# Side-chain edits to a minibinder against a putative Se/S carrier protein-like domain

A proline at the end of a β-strand, preceded by a leucine and an isoleucine, marks the site examined here on a putative Se/S carrier protein-like domain-containing protein from Bacillota. Methionines extend this nonpolar patch, and charged residues border it. The binder was a helical miniprotein of 92 residues. Every structure and every effect on binding described here was computed, and none was measured.

Target sequence: MREKKLWLIITFHTTTAAMAMEAMCAAKNLPGRLIPVPREITAGCGMSWRAPVESREKLVSAAAEAGIAVDGTYELML

Starting binder sequence: DEEYFEELAETFSPEQAGAFVFQHALLRLARERRSLRRAERFVRRLRREGRLVPFAEFERYYLRQRAAFPDKRAFEEALAALREFRRFYESR

Structure prediction before any mutation:
Amino acid sequence: MREKKLWLIITFHTTTAAMAMEAMCAAKNLPGRLIPVPREITAGCGMSWRAPVESREKLVSAAAEAGIAVDGTYELML
Amino acid sequence: DEEYFEELAETFSPEQAGAFVFQHALLRLARERRSLRRAERFVRRLRREGRLVPFAEFERYYLRQRAAFPDKRAFEEALAALREFRRFYESR
């Protein structure tokens, strides 16, 4: 049985942006993983980045520096 | 990886988790051949466990994503890769 936790969810307009996020995070050893977009969120593509809420500032800054177009950010119990 | 799949299946559904794992692996196909081999091992395990969803469900999932995403090239590449993978999915 898995206990629900509060997670940061970052959404993207395109699958290209979502895949770029994954590549950038792997290269910089940044936290998170791609997941399906939770049903609570209306998003532009079916992929989102799930990460610890503590990493919000680091991830948003890194995405902006890398030119990755983020659609939105959310905090959800998953 | 196995823990990751189980987490997704609990959060969403086994069908959505499976479709997502295949979509992700296929989108990485052009960049990394190991992703295709991982997808093949994953299908083999699900088939063994009796949890394999029909290919039509995966295809419908990807087609629904087309309407939501303006990035046409990436969508078409993933769909083409999915259709190439179909022979393995249905024949093996």

In the starting model, binder helix 1 and the following loop lay along the target strand from Arg33 to Pro36, also reaching target Arg2, Arg50 and Leu78. Binder helix 2 met the same strand, along with target Met19, Glu22 and Met47. Each variant was built from, and compared with, the best design available at that point, called the parent sequence.

## Phe12Ile

Binder Phe12, in the loop after helix 1, rested against target Ile35 and Pro36. With isoleucine in its place, the variant was a poorer predicted binder than the parent sequence and was discarded. It could not be placed reliably on the target. Isoleucine is also hydrophobic, so the loss may reflect its shorter reach or its lack of a flat aromatic face, which suits a proline ring.

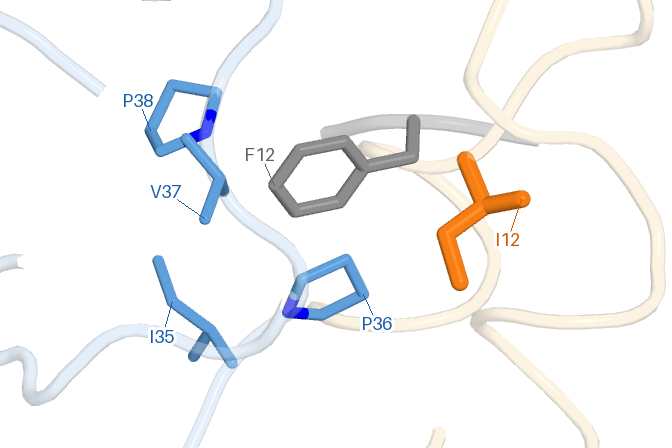
Phe12Ile beside target Ile35, Pro36, Val37 and Pro38, with the old side chain in gray, the new one in orange and target residues in blue. Here and below, any dashes link polar atoms that lie close in one sampled model; the text follows the consensus of the predictions, so the two can differ.

## Gln16Trp/Phe20Val

Both edits fell in binder helix 2, where Gln16 had no consistent target contact and Phe20 nestled among target Leu34, Ile35, Pro36 and Met47. Predicted affinity was lower, and the edits were not kept. No dependable complex emerged. Valine probably could not fill the space left by the ring, although the bulky tryptophan may have contributed.

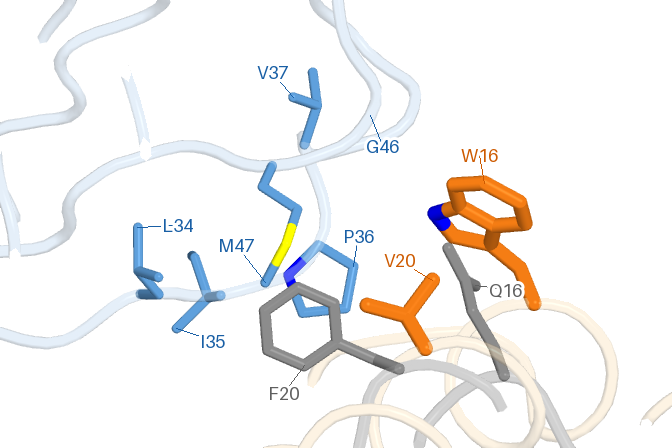
Gln16Trp/Phe20Val with target Leu34 to Val37, Gly46 and Met47.

## Phe12Val/Leu27Gln

This variant replaced binder Phe12, the partner of target Ile35 and Pro36, and Leu27 of helix 2, which touched target Met19 and Met47. It underperformed in silico and was set aside, with its binding mode unresolved. Either shrinking the loop residue or bringing a polar amide up to the methionines could have weakened hydrophobic packing.

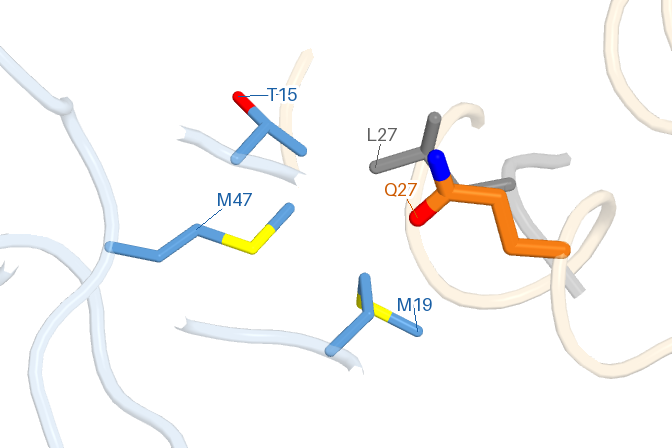
Leu27Gln with target Thr15, Met19 and Met47.

## Tyr4Trp

Tyr4 of binder helix 1 lay against target Arg33 and hydrogen-bonded to the backbone of target Leu34. Predicted affinity was essentially unchanged with tryptophan, so the parent sequence was retained. The new ring contacted target Arg33, Ile35 and Arg50 without the hydrogen bond. The binder also shifted, separating its Asp1 from target Arg33 and its His24 from target Leu34. Broader packing may have roughly offset these losses.

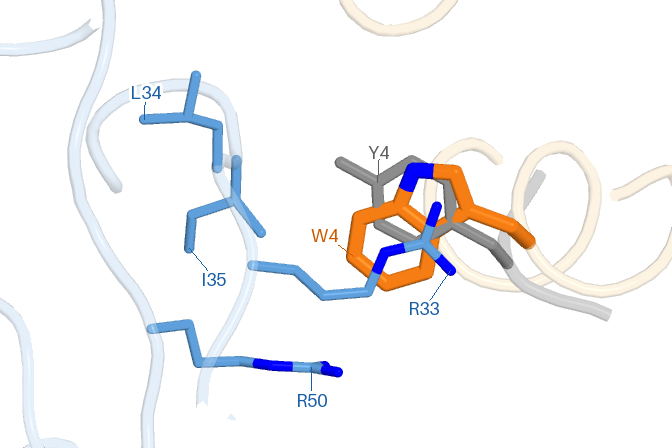
Tyr4Trp with target Arg33, Leu34, Ile35 and Arg50.

## Glu10Asp/Thr11Asn

In binder helix 1, Glu10 formed a salt bridge with target Arg2, and Thr11 touched target Leu78. The variant was a better predicted binder and became the parent sequence. Asp10 and Asn11 preserved both interactions, while binder Glu7 now packed against target Arg50, already its salt-bridge partner. The new pair may have let the helix settle more favorably, but neither edit was tested alone.

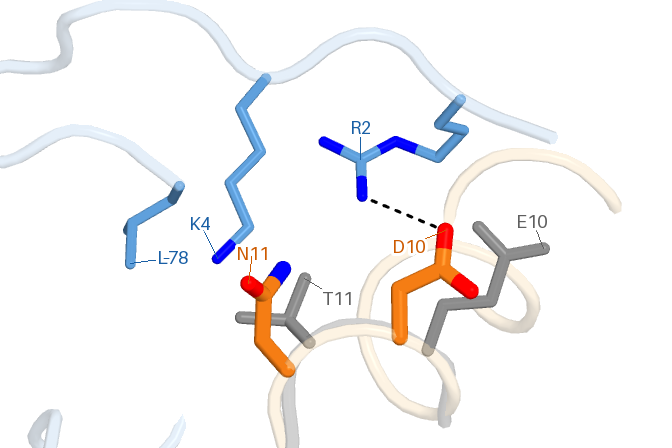
Glu10Asp/Thr11Asn with target Arg2, Lys4 and Leu78.

## Glu7Trp/Phe20Val

Glu7 of binder helix 1 contacted target Arg2 and Arg50, pairing its charge with the latter, while binder Phe20 covered target Leu34 to Pro36 and Met47. Replacing both lowered predicted affinity, and the variant was dropped. Its position on the target was uncertain. The edits removed an acid beside arginines and a large hydrophobic anchor, and either loss could account for the result.

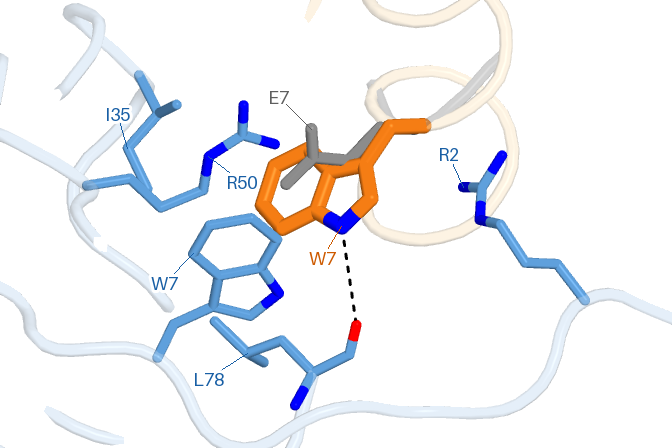
Glu7Trp with target Arg2, Trp7, Ile35, Arg50 and Leu78.

## Asp1Thr/Glu7Pro

Asp1, at the binder's N-terminus, made a salt bridge with target Arg33, as binder Glu7 did with target Arg50. This variant was a far poorer predicted binder and was not carried forward. No trustworthy arrangement of the chains was obtained. Besides the loss of both negative charges, proline may have distorted helix 1, since it lacks the backbone hydrogen needed for helical hydrogen bonding.

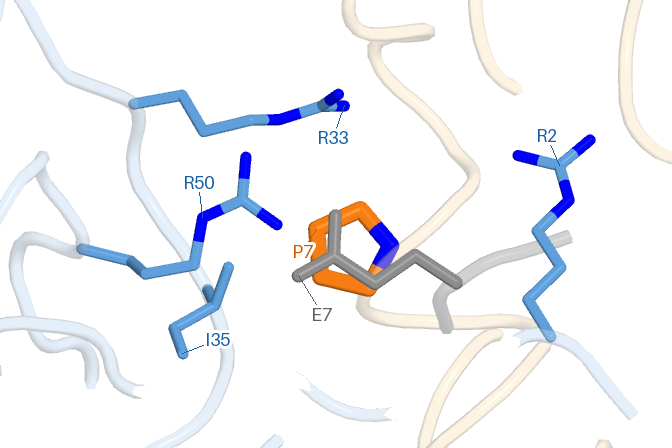
Glu7Pro with target Arg2, Arg33, Ile35 and Arg50.

## Leu8Phe/Arg31Ile

In the parent sequence, Leu8 of helix 1 sat against target Pro36, and the binder loop residue Arg31 only grazed target Met19 and Ala23. The variant underperformed by a wide margin in silico and was discarded. Its contacts could not be assigned. Phenylalanine may have crowded the strand, though exchanging a charged loop residue for a hydrophobic one could also have mattered.

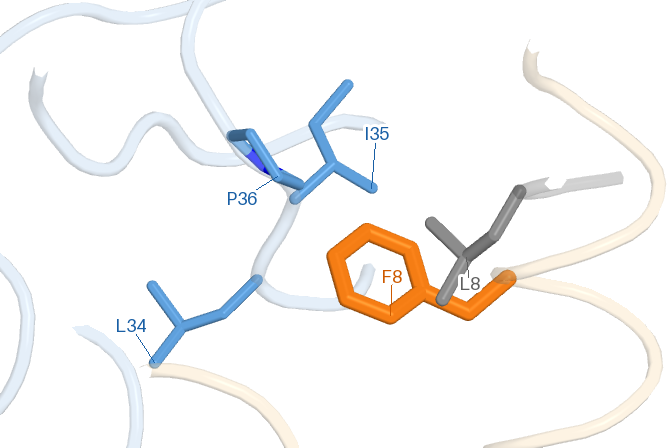
Leu8Phe with target Leu34, Ile35 and Pro36.

## Leu29Arg

Leu29, in binder helix 2, made no persistent contact with the target. The arginine variant outperformed the parent sequence in silico and replaced it. Arg29 had no regular target partner either, but contacts changed elsewhere. Binder Gln16 reached target Pro36 and hydrogen-bonded to the Val37 backbone, and binder Gln23 met target Met47. Meanwhile, binder His24 left target Leu34, and binder Glu40 lost its hydrogen bonding to target Thr16. The benefit was presumably indirect, and the contacts did not reveal its cause.

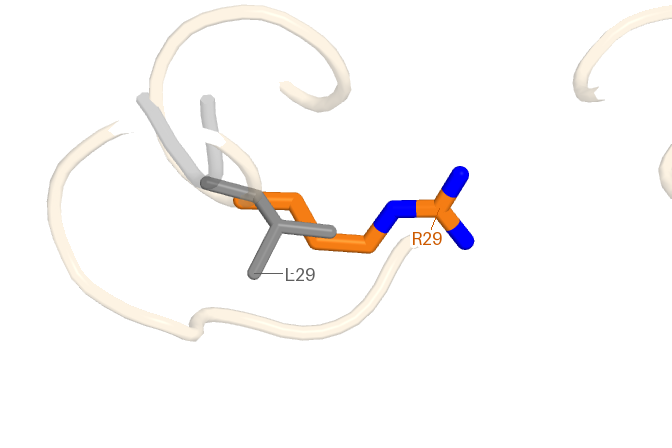
Leu29Arg, with no target residue near enough to be drawn.

## Asn11Gln/Arg38Lys

Binder Asn11 touched target Leu78, and Arg38 of binder helix 3 held its positive charge close to that of target Arg33. Predicted affinity fell sharply, and the parent sequence stayed. The variant had no well-defined placement. Glutamine's extra methylene may have fitted poorly beside Leu78, and lysine would have kept the like charge, but the size of the loss from such conservative edits remained unexplained.

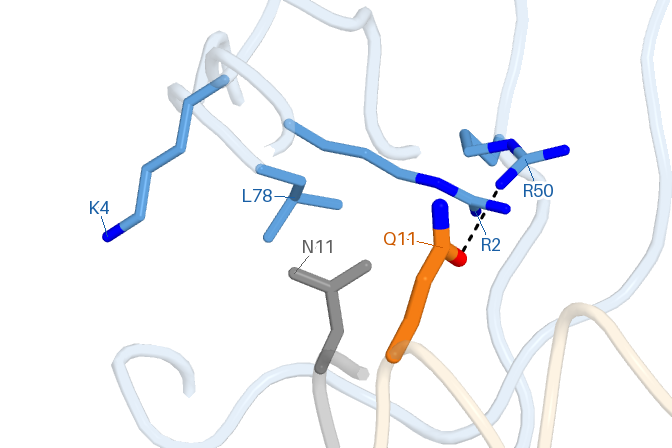
Asn11Gln with target Arg2, Lys4, Arg50 and Leu78.

## Phe12Tyr/Tyr89Trp

Binder Phe12 now lay against target Pro36 and Pro38, whereas Tyr89 of binder helix 5 had no stable target contact. The pair of edits gave a poorer predicted binder and was rejected. Tyr12 still touched Pro36 and hydrogen-bonded to its backbone but no longer met Pro38, and Trp89 gained no steady partner. Helix 1 lost the packing of Glu7, Leu8 and Asn11 against target Arg50, Ile35 and Leu78, respectively. Accommodating the hydroxyl may have displaced that helix, although an effect of Trp89 was not excluded.

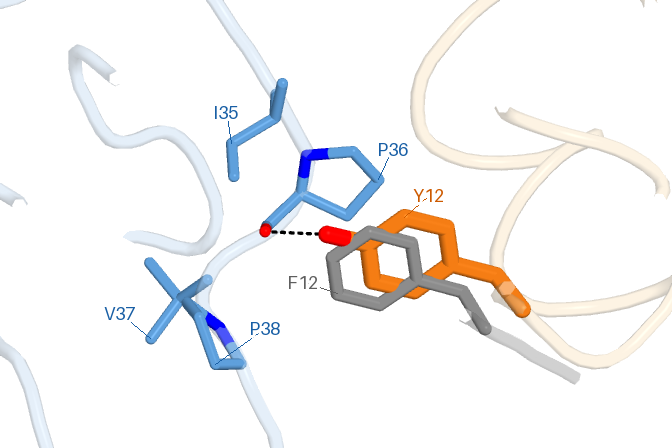
Phe12Tyr with target Ile35, Pro36, Val37 and Pro38.

## Phe20Trp

Binder Phe20, in contact with target Leu34, Ile35, Pro36 and Met47, was here edited alone. Predicted affinity was much lower, and phenylalanine was retained. No credible bound structure resulted. The larger indole probably did not fit between the strand and the methionine. Together with the valine-containing variants, this suggested a space closely matched to a phenyl ring.

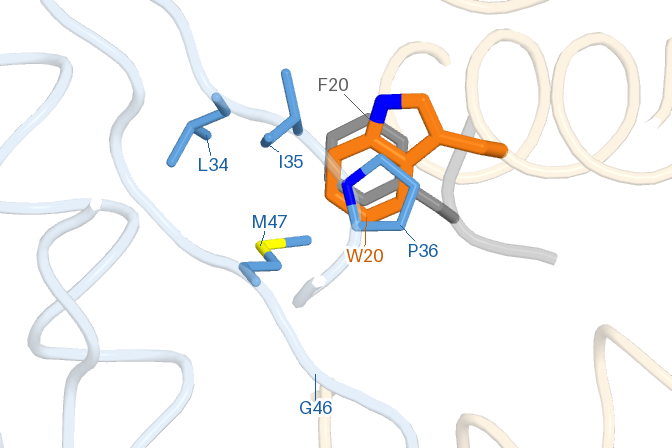
Phe20Trp with target Leu34, Ile35, Pro36, Gly46 and Met47.

## Asp10Pro

Asp10, late in binder helix 1, formed a salt bridge with target Arg2. Proline at this position produced a much poorer predicted binder, which was set aside. How it would sit on the target was unclear. The edit removed the charge shared by glutamate and aspartate and probably disturbed the end of the helix, and these effects could not be separated.

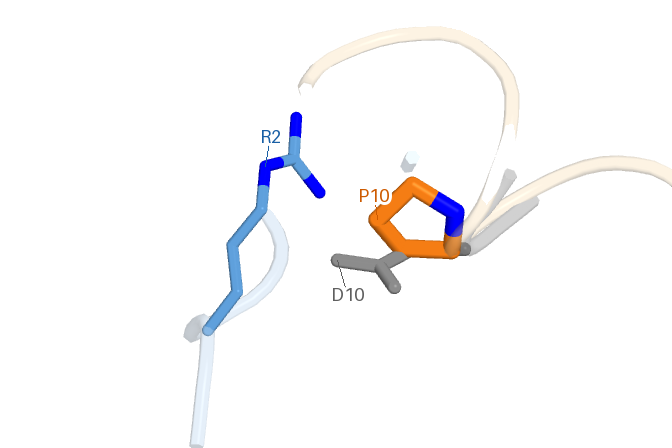
Asp10Pro with target Arg2.

## Leu8Val/Arg38Glu

Binder Leu8 contacted target Ile35 and Pro36, and binder Arg38 remained near the like-charged target Arg33. The variant strongly underperformed in silico and was not adopted. No reliable interface was available to inspect. Reversing the charge might have been expected to help, but any benefit was outweighed, perhaps because valine is shorter than leucine and less suited to a helix. Glu38 could also have been unfavorable itself.

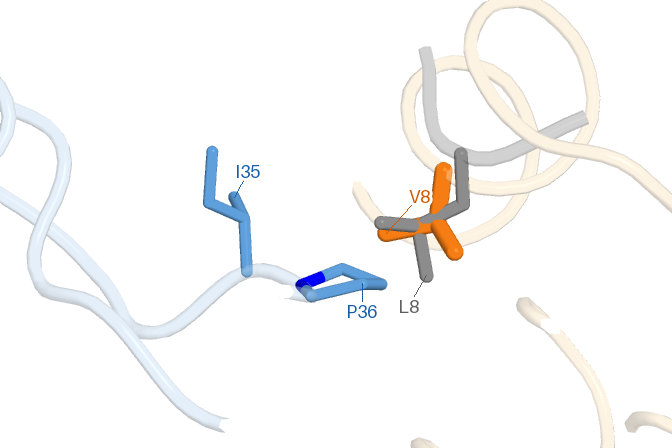
Leu8Val with target Ile35 and Pro36.

## Asn11Arg/Gln23Phe

Binder Asn11 rested on target Leu78, and Gln23 of binder helix 2 on target Met47. With both replaced, predicted affinity was far lower, leaving the parent sequence in place. The binding geometry was undetermined. Arginine may have been repelled by target Arg2 and Lys4, or the rigid phenyl ring may have lacked room beside Met47.

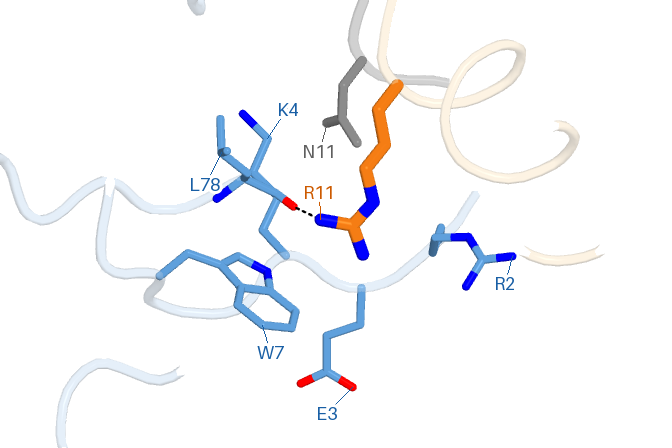
Asn11Arg with target Arg2, Glu3, Lys4, Trp7 and Leu78.

## Glu6Arg/Glu32Asp

Neither Glu6, in binder helix 1, nor Glu32, in the loop after helix 2, engaged the target consistently. The variant was a far better predicted binder and became the parent sequence. Arg6 lay against target Arg2, while Asp32 had no lasting target contact. Binder Asp10 gained packing against target Arg2, and in helix 3, Leu36 met target Thr16 and Glu40 hydrogen-bonded to target Thr15. Binder Arg38 was no longer close to target Arg33, although binder Gln16 lost its hydrogen bond to target Val37 and binder Arg31 left target Met19.

Arginines can stack despite their like charges, especially with acids nearby. Such packing, or the new seating of helix 3, may explain the gain, but the contribution of each edit was not isolated.

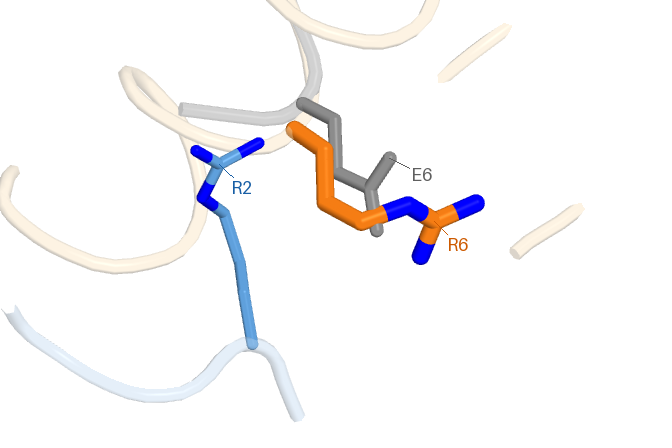
Glu6Arg with target Arg2.

## Glu7Asp/Phe20Ser

Binder Glu7 both packed against target Arg50 and formed a salt bridge with it, and binder Phe20 still spanned target Leu34 to Pro36 and Met47. The variant greatly underperformed the parent sequence in silico and was discarded. Asp7 made salt bridges with target Arg2 and Arg50 but lost the packing, and Ser20 reached only Pro36. Binder Leu8 also parted from target Ile35, and binder Phe12 from target Pro38. The added charge pairing apparently could not compensate for the lost nonpolar contact.

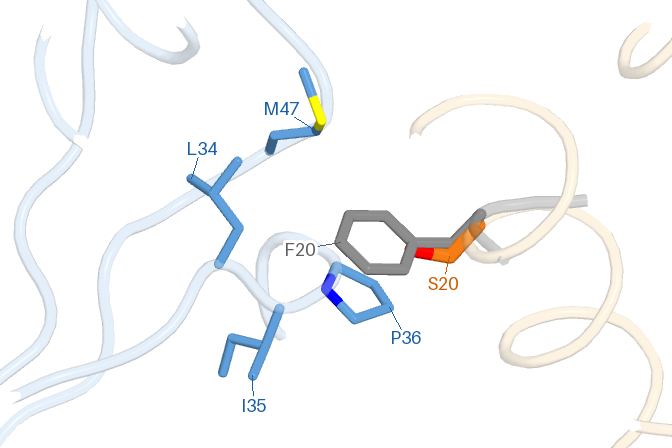
Phe20Ser with target Leu34, Ile35, Pro36 and Met47.

## Glu6Arg/Glu10Asp/Thr11Asn/Leu29Arg/Glu32Asp

The best design overall carried these accumulated edits. Its predicted affinity was far higher than that of the starting binder, and its interface was modelled with confidence.

Final binder sequence: DEEYFRELADNFSPEQAGAFVFQHALLRRARDRRSLRRAERFVRRLRREGRLVPFAEFERYYLRQRAAFPDKRAFEEALAALREFRRFYESR

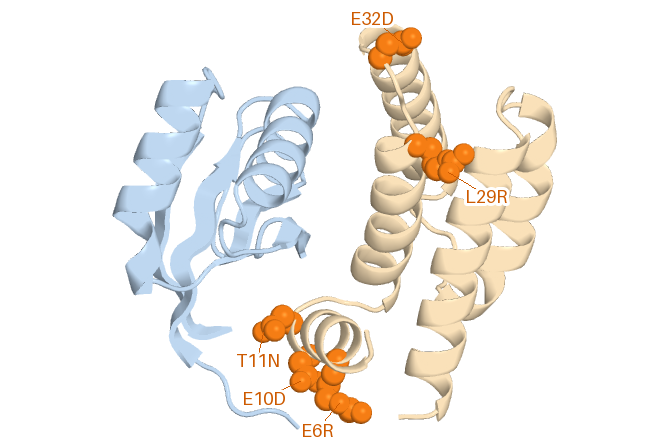
The whole final complex, with the target in pale blue, the binder in pale orange and side chains that differ from the start as orange spheres.

For this target, the predictions favored closely fitted hydrophobic side chains around target Ile35 and Pro36, supplied by binder Leu8, Phe12 and Phe20. The evidence was most direct for the phenylalanines, each of which was edited alone. Binder His24 and Leu27 extended the packing over target Met19 and Met47, and position 4 accepted either tyrosine or tryptophan beside target Arg33.

Around this core, the favored design paired binder Asp1 and Glu7 with target Arg33 and Arg50, and binder His24 and Arg28 with target Glu22. It placed Arg6 and Asp10 by target Arg2, a compact Asn11 by target Leu78, and helix 3 against target Thr15 and Thr16. Positions without steady target contacts were also worth varying, as Leu29Arg showed.

The predictions argued against proline within helix 1 and against making the core side chains either smaller or larger. Less certainly, because the edits came in pairs, they disfavored long side chains at position 11, a polar residue at position 27 and removal of the acids facing the target's arginines. An added hydrogen bond or salt bridge did not raise predicted affinity when packing around the target's Pro36 was lost in exchange.